The target was Immunity protein 42 from Actinomycetes.

Target sequence: MTQRFGDRARFCVEIGEITPPSMRTVDLWAGGKWLTTDDNTVFLPVFINFLRSTAAQVDRRDVSPCPFPERSPEEIFRLLYADDETDFREQFWLLHWGETVDNVTSYVYLDGDDLVIVFSFWRADRPIPEDLGKVFVARIPPDEFVVVLEQAADLLDQTTGVF

Starting minibinder sequence: DRERVRLKMYREFRYVAEYLGFYRRFFRRRRRRRRRRYGSRDSSSSDNFFDRRYRQFLRLLNLLLSAYRRFLRDE

Predicted structure:
């Protein structure tokens, strides 16, 4: 039985089958794109920590503002991605959620009342080859994003309740 | 399934260890700069961001070690 939190067109966490001990299927979606295409099995103690830490960070609005206000989100992704000589882009790595999402390069910034998630699939052996070289964009209100992450983390905690 | 779980824990451990090393460099540099300033607060939210990320990855490392010890006991 799969439980869905959020909206695939914005941001969504779908929680699937348990693999004992301490693993579970989790599919992530942003902007209508499936993110966890390489490995959708998470190690629960670490993944729950990532979800709750990110939710707390967004809830307190500790998210960098739009770095290039006159540029499109796609242009912003490409400018950040091209800058491999400074640490400026590091502040935008919000979805730094472990090995499970390491197949995705993403940056997140605030633009008015929206979180903007700009992302690309960088690995050449990707199972969805039409996505290669493209930049995708998702928008979601920060409070909605926090609710999605906390609801997902609460469910994951309930199923692993052994400490 | 036991081998799958062991490999996943190992891959997460490598991920956390790699980024812990990365974030440690920023953490140490920023602490030195703050200690050398008198009467001025470094108000950059990016400084606090890197400090929080480093501390988070320290906690994740401890979670992984604890989980791995429990996993070994179940053998």
């Amino acid at each position: 039985m799969t439980q869905r939190f959020g909206d695939r067109a914005r941001f969504c966490v779908e929680i699937g089958e348990i693999t004992p001990p301490s693993m579970r299927t989790v599919d992530l979606w942003a902007g209508g794109k499936w993110l966890t295409t390489d490995d959708n099995t998470v190690f629960l103690p670490v993944f729950i920590n990532f979800l709750r830490s990110t939710a707390a960070q967004v809830d307190r609005r500790d998210v960098s503002p739009c770095p290039f206000p006159e540029r499109s989100p796609e242009e912003i992704f490409r400018l950040l991605y091209a800058d491999d000589e400074t640490d400026f882009r590091e502040q935008f790595w919000l979805l730094h959620w472990g090995e499970t999402v390491d197949n995705v390069t993403s940056y997140v910034y605030l633009d008015g009342d929206d979180l903007v998630i700009v992302f690309s699939f960088w690995r050449a052996d990707r199972p969805i080859p039409e996505d290669l070289g493209k930049v995708f964009v998702a928008r979601i209100p920060p409070d909605e994003f926090v609710v999605v992450l906390e609801q997902a983390a609460d469910l994951l905690d309930q199923t692993t309740g052994v400490f | 399934d036991r081998e799958r779980v062991r490999l996943k824990m190992y891959r997460e451990f490598r991920y956390v260890a790699e980024y812990l090393g990365f974030y440690r460099r920023f953490f140490r540099r920023r602490r030195r700069r703050r200690r050398r300033r008198y009467g001025s607060r470094d108000s950059s939210s990016s400084d606090n961001f890197f400090d929080r990320r480093y501390r988070q990855f320290l906690r994740l490392l401890n979670l992984l070690l604890s989980a791995y010890r429990r996993f070994l006991r179940d053998e």

All structures and outcomes below were computed predictions, not laboratory measurements.

## Mutant 1

Lys8Arg lowered the predicted affinity relative to the starting design, which remained the incumbent. In helix 1 of the binder, Lys8 had formed salt bridges with target Asp39 and Glu99 and hydrogen bonds with Thr100 and the Thr41 backbone. Arginine kept the Asp39 and Thr41 interactions but lost the other two, suggesting that its broad guanidinium group fitted this polar site less well than a compact amine.

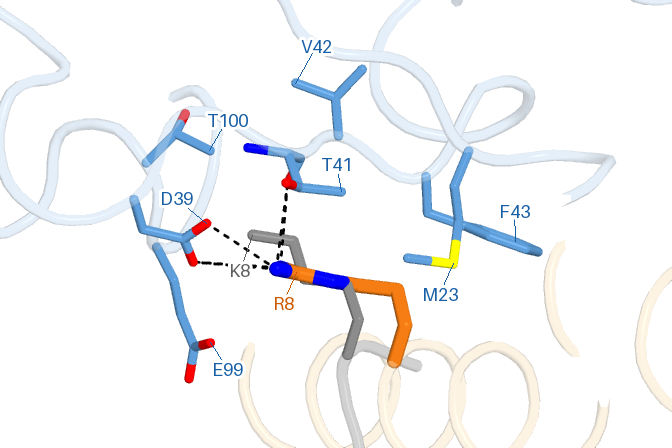
Lys8Arg, with the old side chain in gray, the new one in orange and target residues, including Asp39, Thr41, Glu99 and Thr100, in blue. The close-ups each come from a single predicted structure, whose polar contacts are dashed; a bond that most other predictions lack is treated as absent in the text.

## Mutant 2

In predicted binding, the Phe26Lys mutant was essentially unchanged, and it was not kept. The helix 1 phenylalanine had rested against target Asp87; lysine preserved that contact and added salt bridges to Asp87 and Glu90. The cost of desolvating the charges may have offset their attraction.

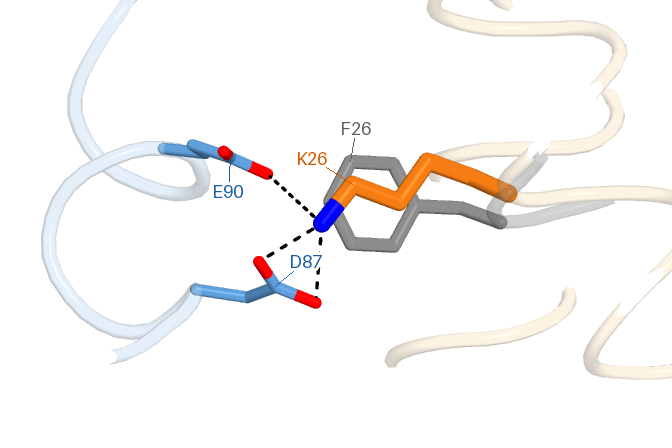
Phe26Lys with target Asp87 and Glu90.

## Mutant 3

Once Tyr15His, Phe50Tyr, Gln56Leu and Leu64Ile were made, the binder was expected to grip the target far more loosely than the incumbent did. Binder Tyr15 had hydrogen-bonded to the target Gly98 backbone. On helix 2, Phe50 had touched target Glu90, Gln56 had hydrogen-bonded to Asn49 and Ser53, and Leu64 had lain against Phe43 and Val46. The mutant could not be placed reliably, and no single mutation could be blamed.

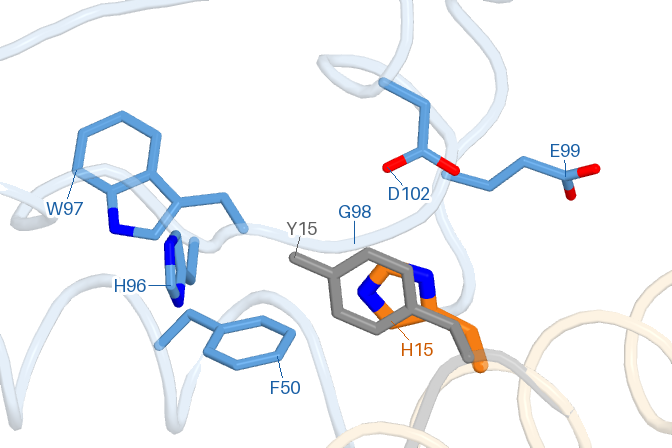
Tyr15His with target residues including His96, Gly98, Glu99 and Asp102.

## Mutant 4

In models of the complex, the Tyr23Trp mutant bound far less favorably than the incumbent. The helix 1 tyrosine had only grazed target Trp93 and His96, and the mutant had no dependable binding orientation. The larger ring may have been hard to accommodate in this sequence, but the contacts did not establish a cause.

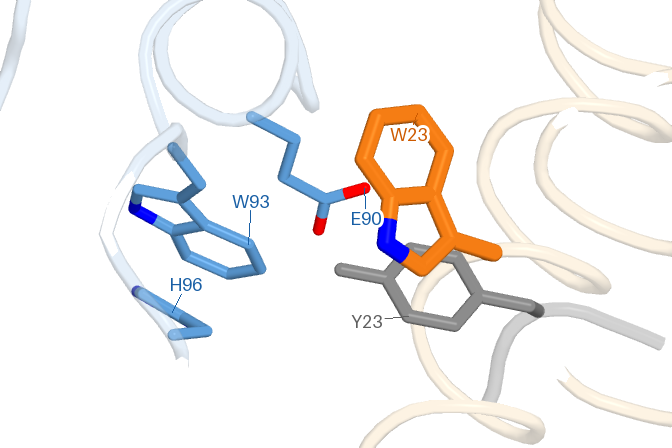
Tyr23Trp with target Glu90, Trp93 and His96.

## Mutant 5

Together, Glu12Lys, Tyr15Arg, Leu63Ile and Phe71Tyr were predicted to disfavor complex formation relative to the incumbent. Binder Lys12 formed salt bridges with target Asp39 and Glu99, while Arg15 paired with target Asp102 but approached the like-charged Arg123. On helix 2, Ile63 found no stable partner and Tyr71 retained contact with target Pro21. The binder shifted, and its Val5 left target Pro21 and Met23, so the new charge pairs may have come at the expense of the original fit.

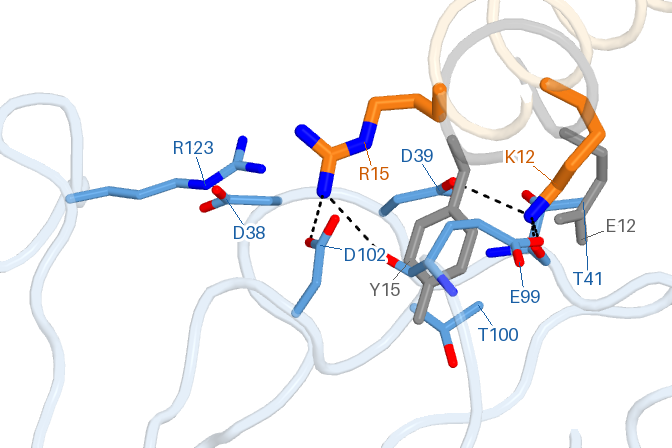
Glu12Lys and Tyr15Arg, with the old binder laid onto the new pose, near target Asp39, Glu99, Asp102 and Arg123.

## Mutant 6

Glu12Thr raised the predicted affinity, and this mutant became the incumbent. Glu12, on helix 1, had hydrogen-bonded to the backbone of target Glu99 while holding a negative charge near that acidic residue. Threonine also hydrogen-bonded to Glu99 and packed against target Phe43 and Val46. Relief of repulsion and added nonpolar contact probably outweighed the hydrogen bonds lost from binder Arg4 to target Thr41 and from Lys8 to Thr100.

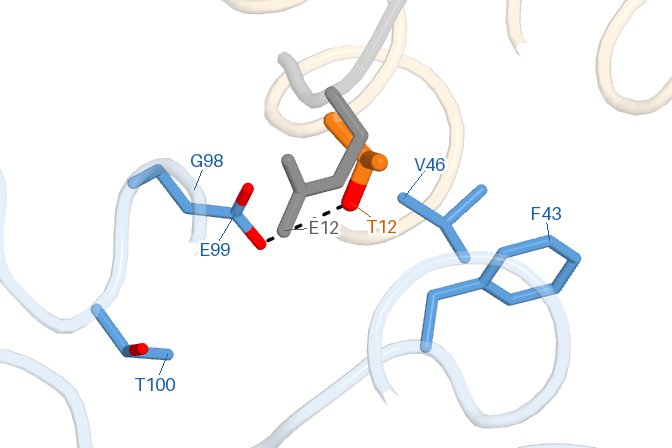
Glu12Thr with target residues including Phe43, Val46 and Glu99.

## Mutant 7

With Arg4Glu, Tyr23Trp, Phe49Trp and Phe50Ala, predicted binding improved, and all four were carried forward in the new incumbent. Binder Glu4 largely gave up the arginine's packing against target Met23. Position 23 exchanged a hydrogen bond to target His96 for packing against Glu90 and Trp93. On helix 2, Trp49 retained contact with target Glu90 and Gln91, whereas Ala50 no longer reached Glu90.

Tyr23Trp alone had fared very poorly in mutant 4. Trimming binder Phe50 may have made room for the indole near target Glu90, although no mutant isolated this pairing and Thr12 was now present too.

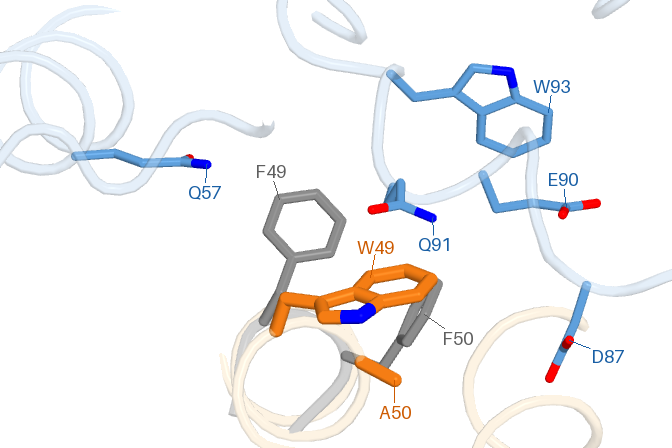
Phe49Trp and Phe50Ala with target residues including Glu90, Gln91 and Trp93.

## Mutant 8

Once Leu64Ala was made, the modelled grip on the target was far looser than the incumbent's. Leu64, on helix 2, had packed against target Phe43 and Val46, whereas alanine scarcely reached Val46. Binder Val5, Arg70 and Phe71 also lost their packing against target Phe163. This hydrophobic patch appeared to need the leucine's bulk.

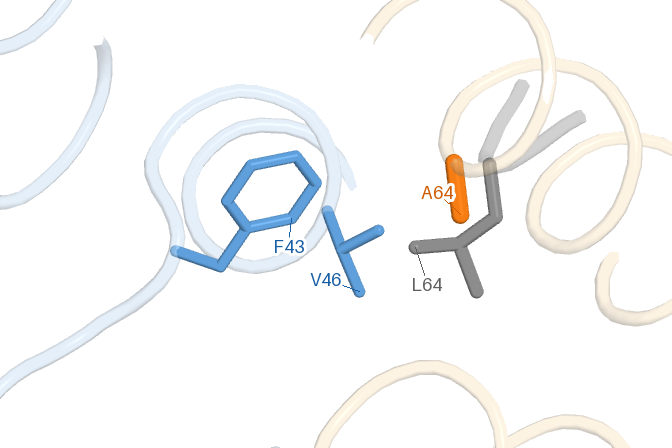
Leu64Ala with target Phe43 and Val46.

## Mutant 9

In the computed complex, the Glu18Arg mutant bound much less favorably than the incumbent. Glu18, on helix 1, had made no persistent target contact. Arginine gained a salt bridge to target Asp102, but binder Thr12 lost its hydrogen bond to Glu99, and Val5 its contact with Phe163. The new pair may have disturbed the surrounding fit, though the contacts did not fully explain so large a decline.

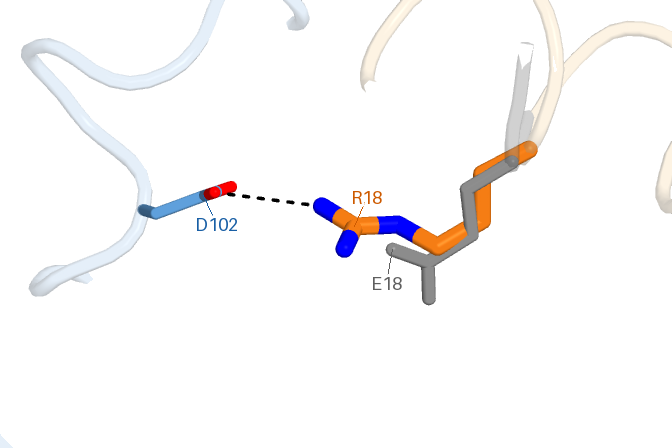
Glu18Arg with target Asp102.

## Mutant 10

Arg11Lys seemed to leave predicted complex formation unaffected, and the incumbent stood. In the incumbent's helix 1, Arg11 only brushed target Glu99. Lysine packed against that residue without forming a salt bridge, consistent with a conservative exchange at a lightly engaged position.

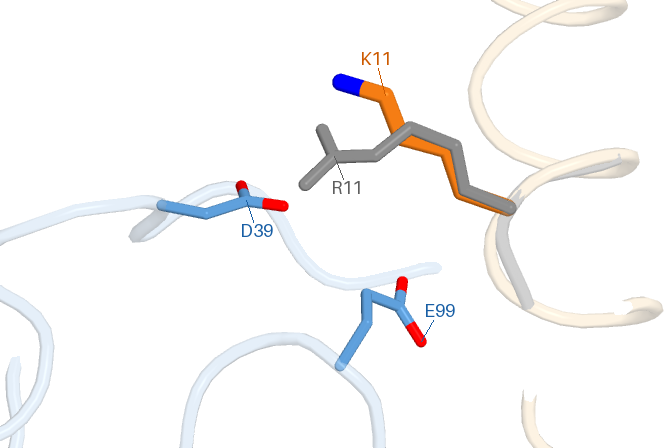
Arg11Lys with target Asp39 and Glu99.

## Mutant 11

Ala67Asn neither raised nor lowered the predicted affinity appreciably and was not kept. The helix 2 alanine had contacted target Phe43 and Phe163; asparagine contacted Phe43 and Pro45. Binder Val5 and Phe71 also parted from Phe163, while Arg29 gained a salt bridge to target Asp87, so gains and losses may have balanced.

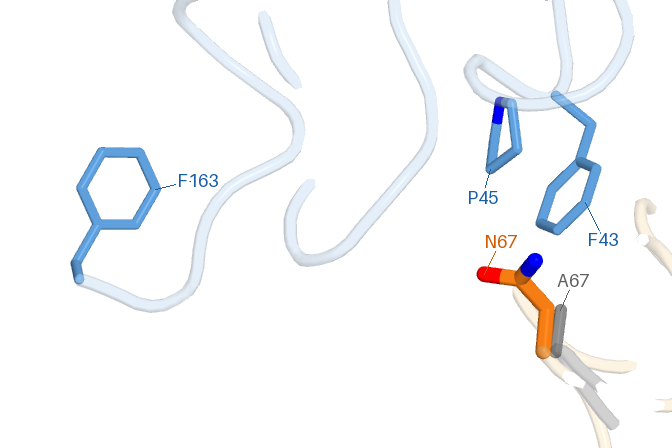
Ala67Asn with target Phe43, Pro45 and Phe163.

## Mutant 12

In computed binding, the Phe26Leu mutant was about unchanged, and the incumbent was retained. Leucine lay against target Asp87 and Glu90, as phenylalanine had. Together with the earlier lysine result, this suggested that binder position 26 did not require an aromatic ring.

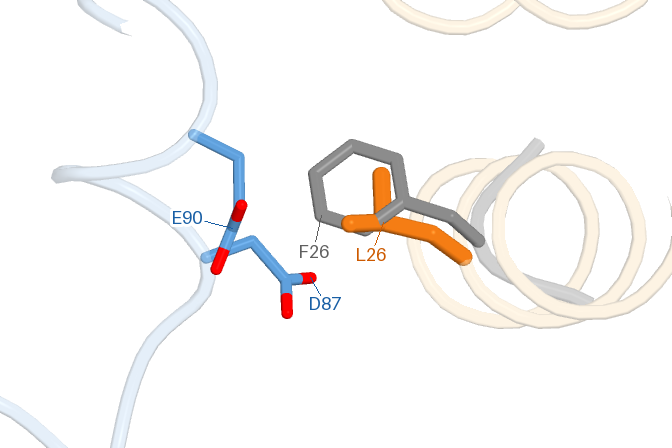
Phe26Leu with target Asp87 and Glu90.

## Mutant 13

With Glu4Tyr, Arg11Gly, Phe22Met and Phe26Leu in place, the binder was predicted to hold the target far more loosely than the incumbent did. Tyr4 gained contacts with target Met23 and Thr41, including a hydrogen bond to the latter. Met22 kept the phenylalanine's contact with target Trp93 but not Glu90, while contacts at positions 11 and 26 changed little. Glycine may have destabilized helix 1, where neighboring Thr12 lost its hydrogen bond to target Glu99, but its effect was not isolated.

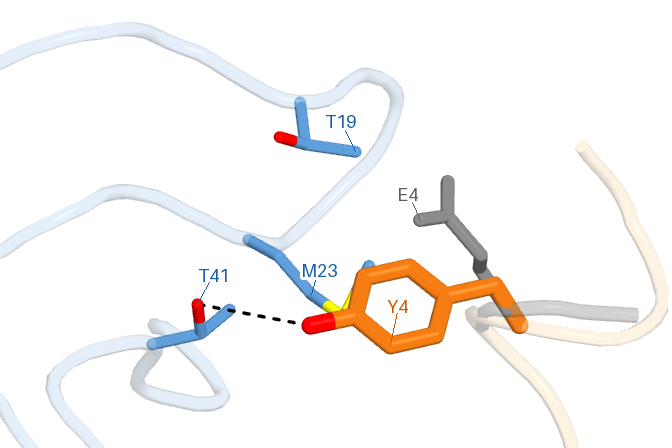
Glu4Tyr with target Thr19, Met23 and Thr41.

## Mutant 14

When modelled with the target, the mutant carrying Asp1Glu, Lys8Pro, Tyr19Trp and Asp74Arg bound far less favorably than the incumbent. The binder's loop residues Asp1 and Asp74 had been marginal to the interface, and Tyr19 had rested on target His96. No reliable pose emerged. Lys8Pro was a plausible but unproven cause, since proline disrupts helices and could not replace the salt bridges to target Asp39 and Glu99.

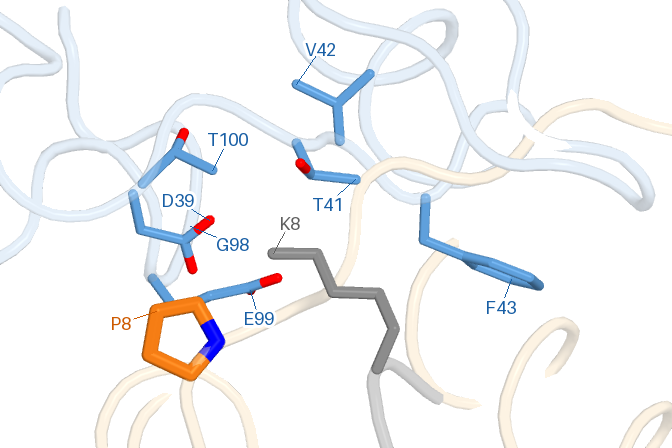
Lys8Pro, laid onto the earlier design's pose, with target residues including Asp39, Thr41 and Glu99.

## Mutant 15

Relative to the incumbent, Tyr19Trp, Arg30Tyr, Arg52Met and Phe71Ala together were predicted to disfavor complex formation strongly. On helix 1, position 19 moved from target His96 to Trp93, and position 30 lost a faint contact with Asp87. On helix 2, Met52 removed a positive charge near target Arg60 but forfeited the salt bridge to Asp62, and Ala71 no longer reached Phe163. Binder Phe22 and Phe26 also lost packing, so the decline may have been cumulative.

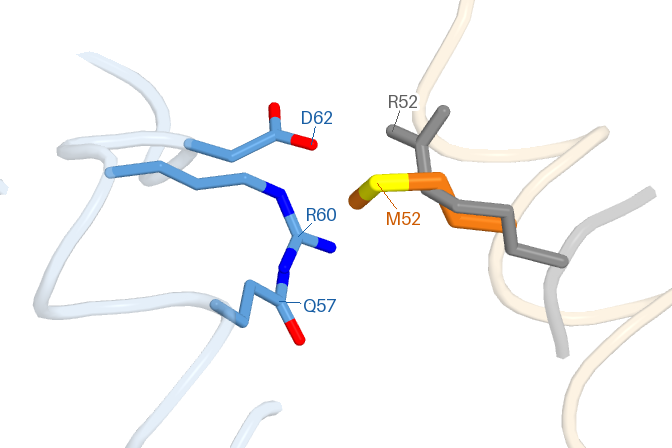
Arg52Met with target Gln57, Arg60 and Asp62.

## Mutant 16

Arg70Ala left the predicted affinity about level with the incumbent's and was not adopted. Arg70, on helix 2, had packed against target Phe163 and hydrogen-bonded to its backbone. Alanine kept only the packing, implying that this bond to the target's terminal residue contributed little.

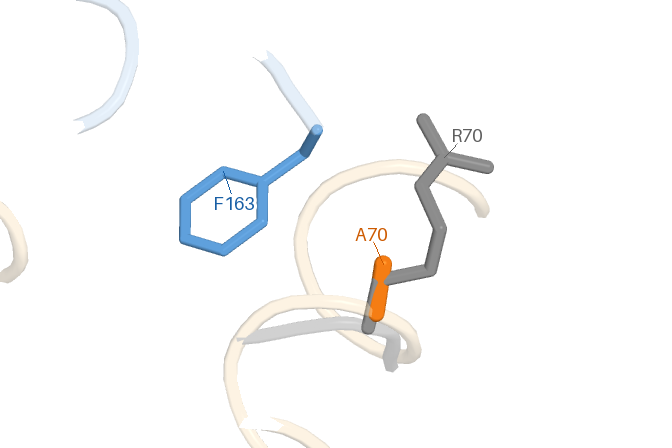
Arg70Ala with target Phe163.

## The resulting design

Mutant 7 was the best design overall. It carried Arg4Glu, Glu12Thr, Tyr23Trp, Phe49Trp and Phe50Ala, had a confidently modelled interface, and was predicted to bind far better than the starting design.

Final sequence: DREEVRLKMYRTFRYVAEYLGFWRRFFRRRRRRRRRRYGSRDSSSSDNWADRRYRQFLRLLNLLLSAYRRFLRDE

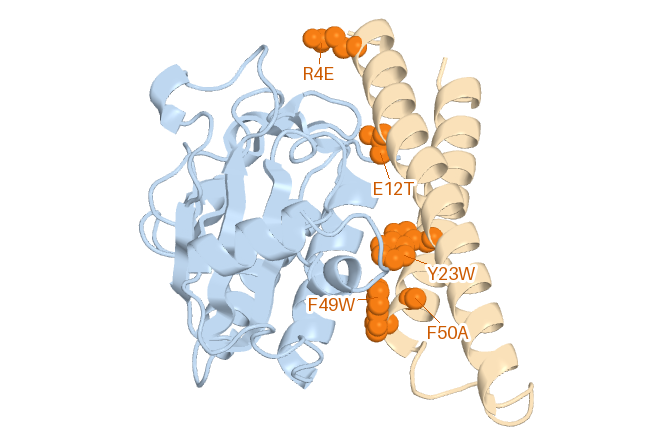
The final complex, with the target in pale blue, the binder in pale orange and side chains that differ from the start as orange spheres.

## What the predictions favored

Near target Asp39 and Glu99, the predictions favored lysine over arginine at binder position 8, with a small, neutral threonine at 12 that could both hydrogen-bond to Glu99 and reach Phe43 and Val46. They favored a bulky nonpolar side chain, Leu64, on that same hydrophobic patch, which binder Met9, Leu60 and Ala67 also covered. Around target Glu90, Gln91 and Trp93, the preferred design combined tryptophans at 23 and 49 with alanine at 50, supported only as a group that also included Glu4.

Binder positions 11, 26, 67 and 70 tolerated the single mutations tested. The predictions argued against glutamate at 12, truncation at 64, arginine at 18 and tryptophan at 23 on its own, and less directly against proline or glycine within helix 1. They gave no support to adding salt bridges for their own sake: none of the mutants that placed a new positive charge against the target's acidic residues improved predicted binding.